# Editing a minibinder against a HicA family toxin

The target is a type II toxin-antitoxin system HicA family toxin from unclassified Ignavibacteria.

Target sequence: MPQKDRDEIRKALLQKGFYQKNNDHEFFYYKIDQSIFTKLSHGSRYKTYSADLLGKIKRQLKLNTMGQLLRFIDCPLTAEEYFNLLVSDKIVSKKDKPDH

Starting binder sequence: SIIRELEAVLNSGGSMESKMKSFLSILKKEDEIKSPDLRRQARIYARVLERLLGGMASGEYSESDIRQMFAFFKDKVREFVRKLKAAQ

The predicted pose of the binder on its target:
């Protein structure tokens, strides 16, 4: 069963074009479309995310498969590839990509 | 105007849920916004509100989570109103 460290997920979110809002929980919003967001909860029991919690993050990131989420976290999936997945699913438009 | 309606909700009393529904109704009038970038941002904020309202109803987010996200959202609406005024 997949398990991922909270720090791995945070780094991936920041690398894939999300920004962080610091509160009691870490909320991350996609820069291109802030309606795509997820939270990473604080505390020792949330240092490692199990399949159930990863499934919730997958849905919040608009990903279709656990494999896509694992590639998102483990960095084979690039920020551009994530954007292209969202375009393919018609969640965002190609014209929403920044000019560079 | 959409600017005055947004300001009215920002300054109103009432429940958090009532304010979210009011903001959503106002932001769905995004065709009244001439700037394409600001119109797109209004659509995004409408989707944020739909996710907050849906998450509250489904229990995906706790009331405390919704309250924190809505406080942040209100700050973003204040910034958006300033941009709308500057674009008039």
């Amino acid at each position: 069963m997949p398990q991922k460290d909270r720090d791995e997920i945070r780094k991936a979110l920041l690398q894939k074009g999300f920004y962080q809002k610091n509160n009691d929980h870490e909320f991350f919003y996609y820069k291109i479309d802030q309606s795509i967001f997820t939270k990473l909860s604080h505390g020792s029991r949330y240092k490692t995310y199990s399949a159930d919690l990863l499934g919730k993050i997958k849905r919040q990131l608009k990903l279709n498969t656990m494999g896509q989420l694992l590639r998102f976290i483990d960095c084979p999936l690039t920020a551009e590839e994530y954007f292209n997945l969202l375009v393919s699913d018609k969640i965002v438009s190609k014209k929403d990509k920044p000019d560079h | 105007s959409i600017i005055r309606e947004l300001e009215a909700v920002l300054n109103s009393g009432g429940s958090m849920e009532s304010k979210m529904k009011s903001f959503l109704s106002i932001l769905k009038k995004e065709d009244e916004i001439k700037s394409p970038d600001l119109r797109r941002q209004a659509r995004i904020y409408a989707r944020v509100l739909e996710r907050l309202l849906g998450g509250m109803a489904s229990g995906e987010y706790s009331e405390s989570d919704i309250r924190q996200m809505f406080a942040f959202f209100k700050d973003k609406v204040r910034e958006f109103v300033r941009k709308l005024k500057a674009a008039q």

Every structure and every effect on binding described here comes from computational prediction, and none is measured.

## 1. R51E + F72P

Binder R51 hydrogen-bonds to the backbone of target S35 and F37 and packs against F37. Binder F72 rests on target Y19, K21 and Y29. Predicted affinity falls sharply, and no reliable pose emerges. Glutamate cannot donate arginine's hydrogen bonds, and proline probably disrupts helix 4.

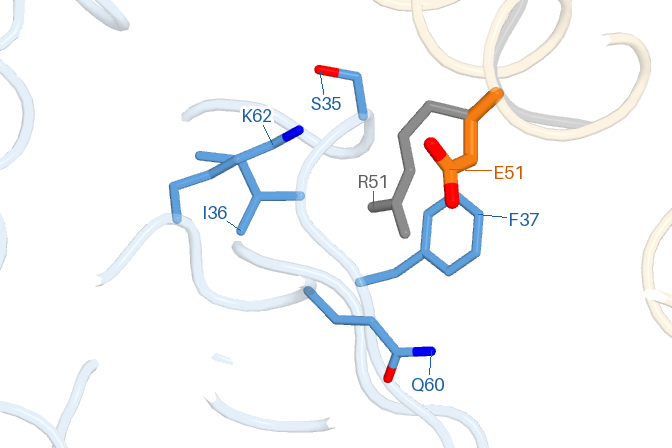
R51E overlaid on the baseline pose near target S35, F37 and Q60, with the old side chain gray, the new one orange and target residues blue. Throughout, dashed lines are the polar contacts of just the one model drawn; a bond that most other predictions lack is treated as absent in the text.

## 2. D65R + F72Y

In helix 4, D65 forms a salt bridge with target K39 and touches F27, while F72 lies against target Y19, K21 and Y29. The pair is predicted to impair binding severely. The pose is uncertain, but a positive charge facing K39 is a plausible cause.

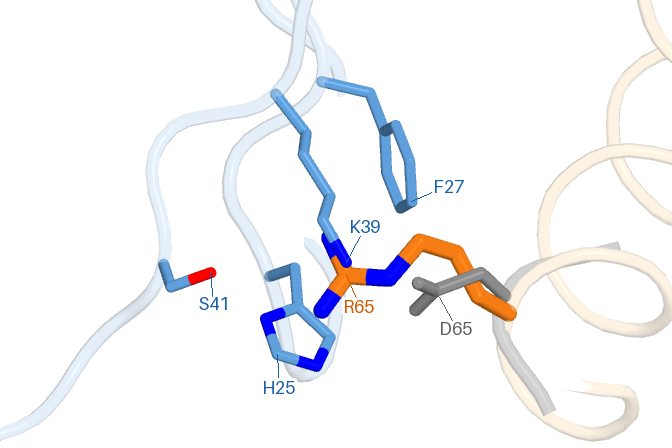
D65R overlaid on the baseline pose beside target F27 and K39.

## 3. R40M + M69I

R40, in helix 3, pairs with target D96 and hydrogen-bonds to the backbone of I32. Binder M69 contacts target F27 and F37. Predicted affinity decreases, with no dependable placement of the binder. Methionine cannot replace arginine's polar bonds, and branched isoleucine may also fit poorly.

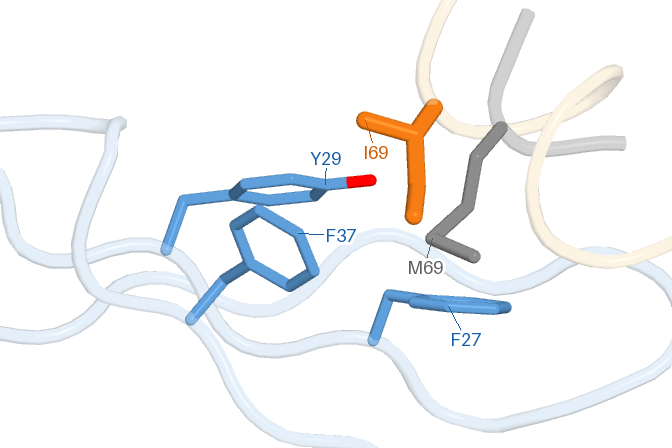
M69I among target F27, Y29 and F37.

## 4. R47S + Q68E

Binder R47 makes a salt bridge with target D33 and a hydrogen bond to S35. Binder Q68 only grazes target N23, D24, H25 and F27. The variant is far inferior by the score, and its pose is unresolved. Losing the long, positive side chain near D33 may matter, though the edits cannot be separated.

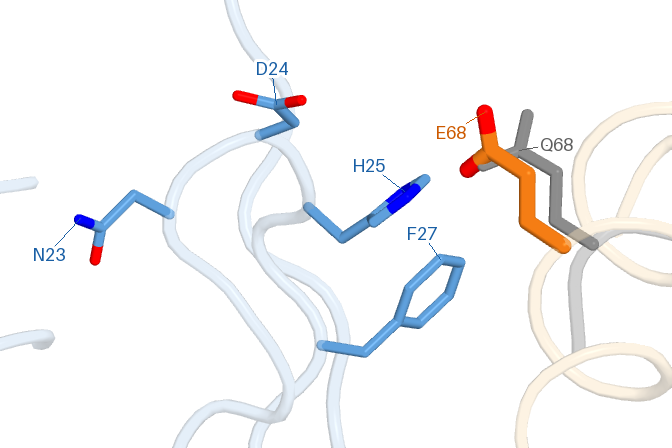
Q68E near target N23, D24, H25 and F27.

## 5. I44V + F72L

I44 of helix 3 sits against target D33 and Q34, and F72 covers target Y19, K21 and Y29. Predicted affinity falls. The smaller side chains may leave gaps, but there is no trustworthy pose to confirm this.

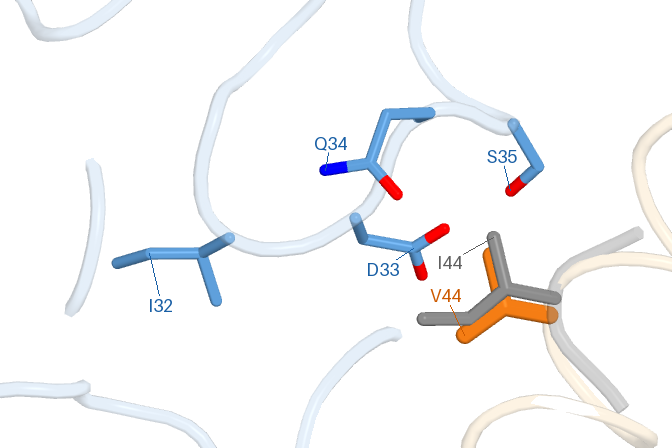
I44V beside target D33, Q34 and S35.

## 6. M69L + F72N

Both edits lie in helix 4, where M69 meets target F27 and F37, and F72 meets target Y19, K21 and Y29. Predicted affinity increases, and this variant becomes the baseline.

L69 keeps both aromatic partners, while N72 packs on target K21 and hydrogen-bonds to Y29. Binder D75 gains a salt bridge with target K21 and binder R51 reaches target Q60, although binder D65 leaves target F27. A small polar residue may suit the lysine and tyrosine hydroxyl facing position 72, but leucine could share the credit.

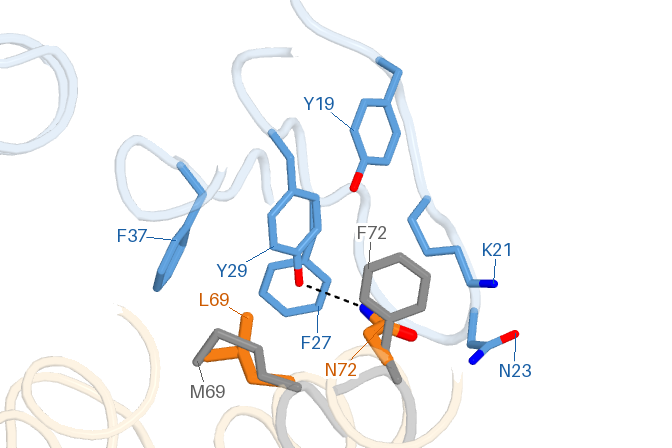
F72N + M69L with target K21, F27, Y29 and F37.

## 7. E60D + D65S

The binder's loop residue E60 hydrogen-bonds to target Q60, and D65 pairs with target K39. These edits are predicted to impair binding. D60 has no persistent contact, probably because it is too short. S65 still hydrogen-bonds to K39 but offers no complementary charge.

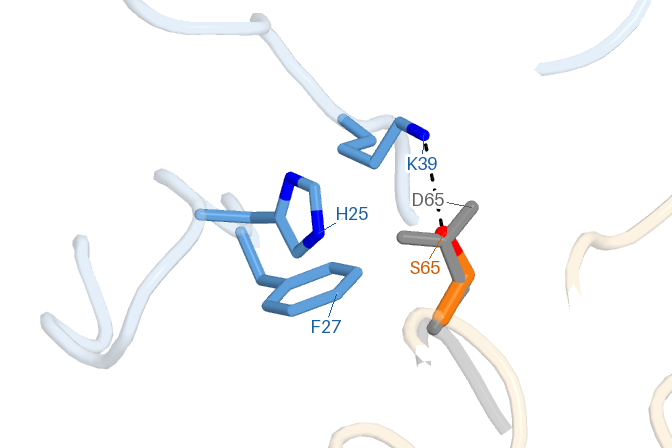
D65S near target H25, F27 and K39.

## 8. N72W + K76Y

N72 touches target K21 and hydrogen-bonds to Y29, while K76, a helical turn further on, lies against target Y19. Predicted affinity decreases.

W72 spreads over target K21, Y29 and Q34, Y76 hydrogen-bonds to target Y19, and neighboring binder residues gain packing. The bond from position 72 to Y29 disappears, which may outweigh those additions. More contact need not mean a better prediction.

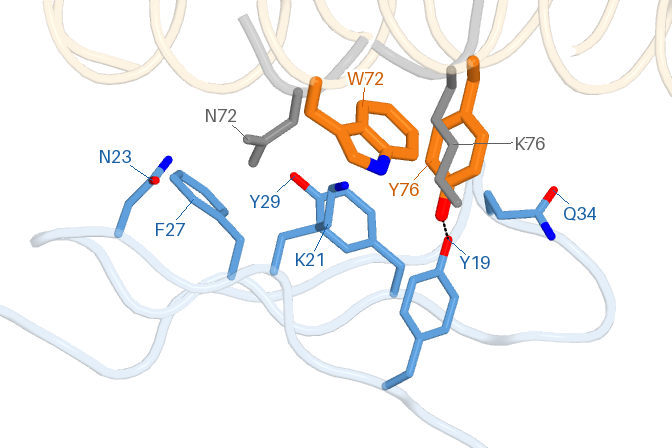
N72W + K76Y with target Y19, K21, Y29 and Q34.

## 9. D65L + D75N

These two helix 4 aspartates form salt bridges, D65 with target K39 and D75 with target K21. The result is a steep fall in predicted affinity, without a credible pose. Neutralizing both probably deprives the lysines of their charge partners.

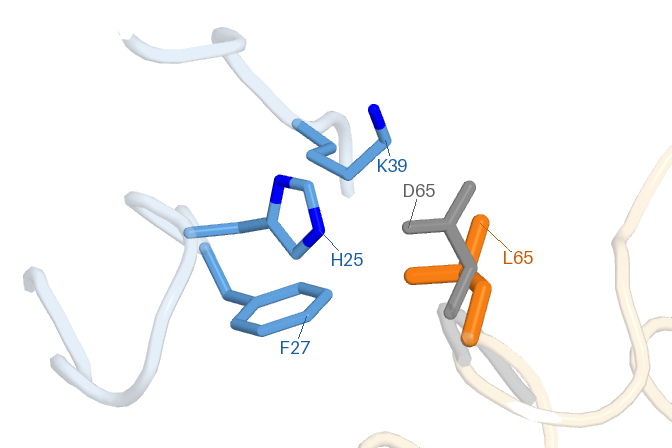
D65L beside target F27 and K39.

## 10. I44R + R51F

I44 packs against target D33 and Q34. R51 bonds to the backbone of target S35 and F37 and touches F37 and Q60. By the score, the variant is greatly inferior, and the binder cannot be placed reliably. Phenylalanine has no side-chain hydrogen-bond donor, and arginine may crowd position 44.

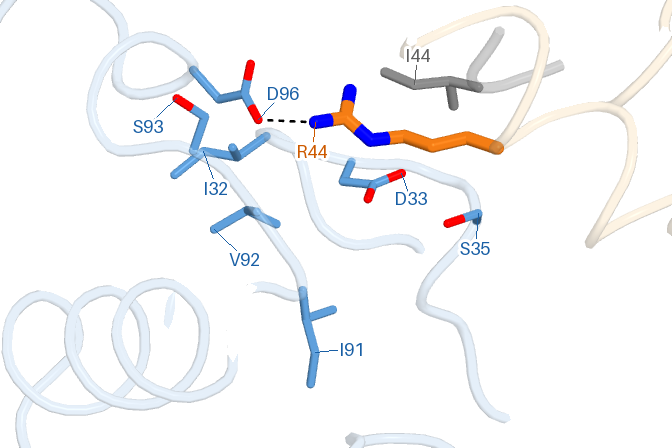
I44R near target D33, S35 and D96.

## 11. R47Q + R51K

R47 engages target D33 and S35, and R51 bonds to the backbone of target S35 and F37. Predicted affinity decreases greatly.

Q47 only brushes its former partners. K51 keeps the bond to S35 and the packing on F37 but loses the bond to F37. Binder E60 and D75 also lose their polar links. Arginine's branched tip can bridge two backbone sites, which lysine appears unable to do here.

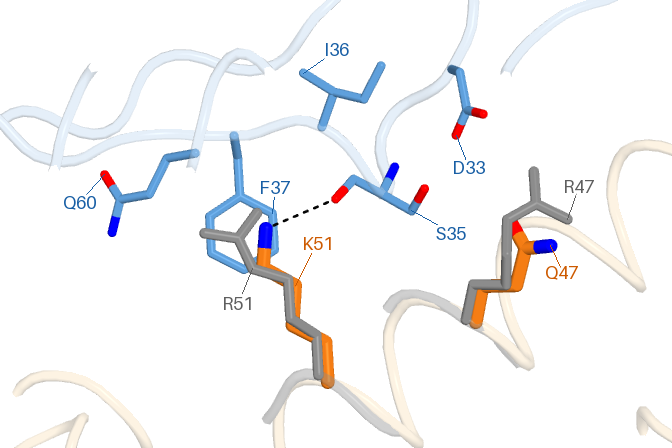
R51K + R47Q with target D33, S35 and F37.

## 12. Q68E + K76M

In the baseline, Q68 rests on target N23 and F27, and K76 on target Y19. The combination is predicted to improve binding and is carried forward.

E68 hydrogen-bonds to target H25 and packs on H25 and F27, while M76 settles against target Y29 and Q34. Binder D65 regains target F27, and binder R51 leaves target Q60. Methionine may help by supplying a flexible nonpolar surface and removing a positive charge near target K21. Because Q68E also appears in variant 4, R47S now looks the likelier cause of that loss, although the baselines differ.

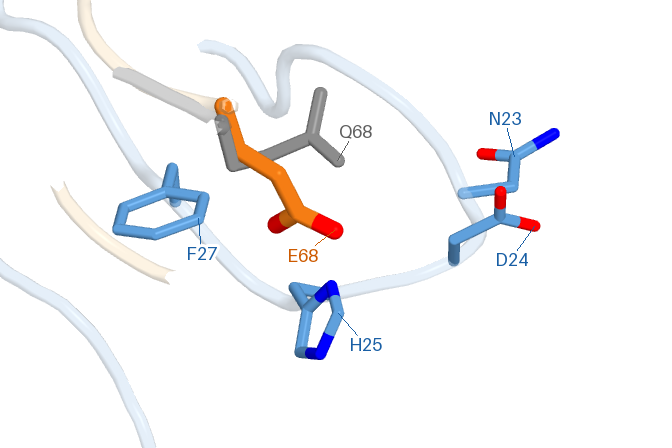
Q68E beside target H25 and F27.

## 13. R40W + R51K

R40 holds target D96 and the backbone of I32, while R51 holds the backbone of target S35 and F37. Predicted affinity falls. W40 retains only packing on D96. K51 again misses the bond to F37, and its charge sits close to target K62. Both replacements give up polar bonds, so either could be responsible.

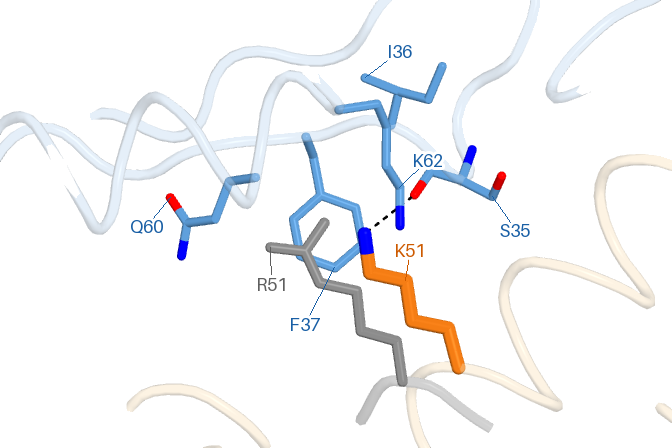
R51K near target S35, F37 and K62.

## 14. I26T + M56L

Neither I26 in binder helix 2 nor M56 in helix 3 has lasting contact with the target. Predicted affinity is essentially unchanged, so the baseline stays. The replacements also stay clear of the target, which probably explains the result. A hydrogen bond between binder Y61 and target Q60 appears without evident benefit.

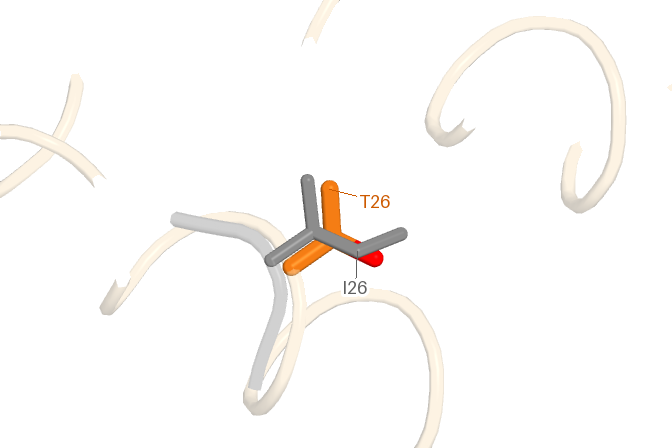
I26T, with no target residue close enough to draw.

## 15. E68Q + L69A

E68 hydrogen-bonds to target H25 and touches F27, and L69 contacts target F27 and F37. The variant is about level by the score and is not adopted.

Both new residues pack only on F27. Binder D65 loses its contact with that ring, and binder D75 loses its bridge to target K21. These contacts seem dispensable, including the bond to H25, which points toward K76M as the useful edit in variant 12.

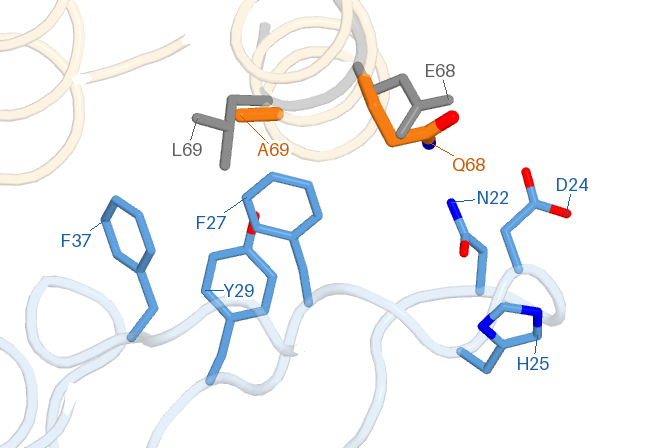
E68Q + L69A near target H25, F27 and F37.

## 16. V48Q + D65I

V48 of helix 3 sits on target S35, and D65 touches target F27 and pairs with K39. These edits are predicted to impair binding greatly.

The binder shifts. Q48 contacts target D33, Q34 and S35, hydrogen-bonding to Q34, while I65 moves to target F37. Binder R40 loses its bonds to target I32 and D96, with binder R47 taking over D96, and binder Q41 loses its bond to target Q34. Extra bulk at 48 or the missing charge at 65 could drive this rearrangement.

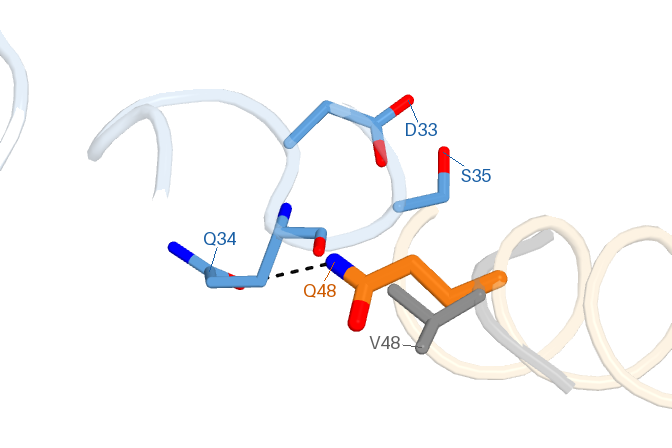
V48Q near target D33, Q34 and S35, with the old binder overlaid on the new pose.

## 17. D65Y + L69R

D65 pairs with target K39, and both D65 and L69 lie against target F27, with L69 also reaching F37. Predicted affinity falls a long way, and the pose is uncertain. The variant removes the acid facing K39 and puts a bulky positive residue by two aromatic rings, probably a poor match in both charge and space.

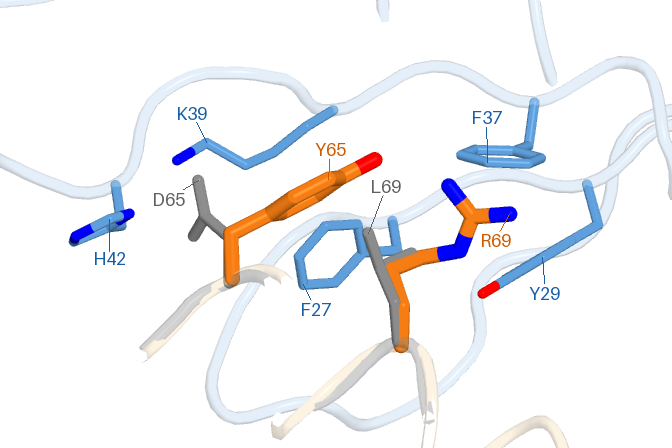
D65Y + L69R overlaid on the baseline pose near target F27, F37 and K39.

## 18. Y61F + E68K

The binder's loop residue Y61 makes only glancing contact with target F37, while E68 hydrogen-bonds to target H25 and packs on H25 and F27. Predicted affinity rises, giving a new baseline.

F61 packs against F37, and K68 keeps only F27. Binder V48 gains target Q34, binder E60 adds a backbone hydrogen bond to target K56, and binder D75 loses its salt bridge. Removing the hydroxyl may let the ring sit closer to F37, though K68 may also contribute.

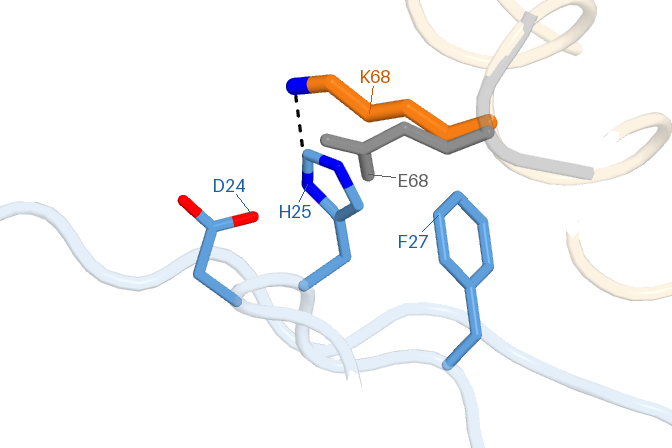
E68K beside target D24, H25 and F27.

## 19. R47K + L69G

R47 forms a salt bridge with target D33, and L69 contacts target F27 and F37. Predicted affinity holds about steady, and the baseline is kept.

K47 packs on target S35 without the bridge, and G69 scarcely reaches the target. Binder L52 picks up target F37, perhaps compensating. Since lysine is tolerated while variants with serine or glutamine at 47 fare badly, positive charge may matter more than the specific bridge.

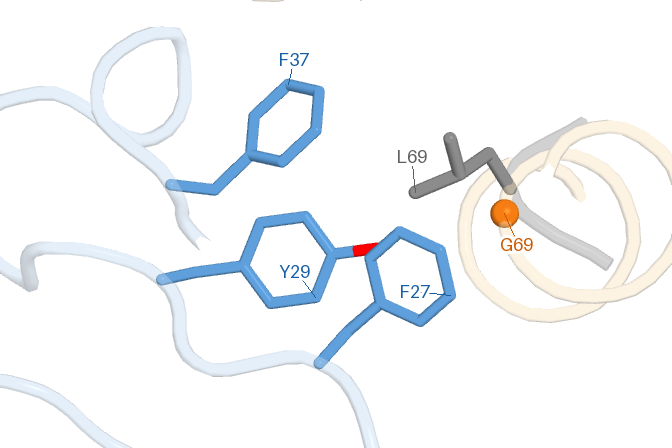
L69G near target F27, Y29 and F37.

## What the predictions favor

The best design is variant 18, which carries Y61F + Q68K + M69L + F72N + K76M relative to the start. It is far superior to the starting binder by the score, and its interface is predicted with confidence.

Final binder sequence: SIIRELEAVLNSGGSMESKMKSFLSILKKEDEIKSPDLRRQARIYARVLERLLGGMASGEFSESDIRKLFANFKDMVREFVRKLKAAQ

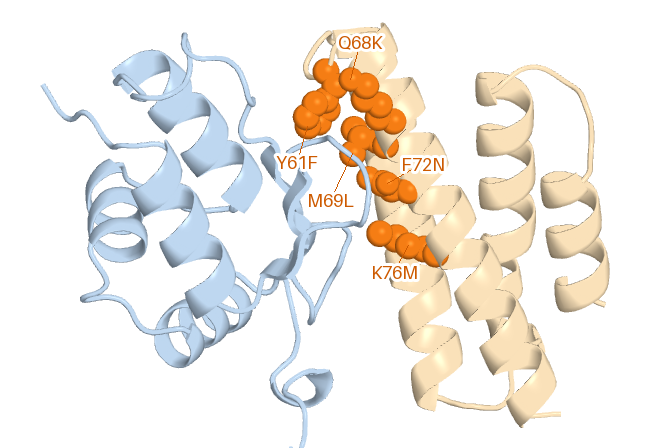
The final complex, with the target pale blue, the binder pale orange and side chains that differ from the start as orange spheres.

Because every variant pairs two edits, preferences at single positions are inferences. The most consistent are for binder R51, which bonds to the backbone of target S35 and F37, and binder D65, which faces target K39. Every variant replacing either has lower predicted affinity, even with lysine at 51.

Along helix 3, the predictions favor arginine at 40 for target I32 and D96, a positive residue at 47 near target D33, and the original nonpolar I44 and V48 against target D33 to S35. Binder Q41 bonds to target Q34 but is never edited. In the binder's loop, they favor glutamate at 60 to reach target Q60 and phenylalanine at 61 against target F37.

On helix 4, they favor small, polar N72 for hydrogen bonds to target N23 and Y29, and flexible, nonpolar M76 against target K21, Y29 and Q34. Positions 68 and 69, beside target F27, are more permissive: 68 accepts either charge, and 69 tolerates leucine, alanine or glycine.

The changes to avoid, on this evidence, are removing the arginines at 40 and 51, the positive charge at 47 or the acid at 65, and placing proline or large hydrophobic residues at 72.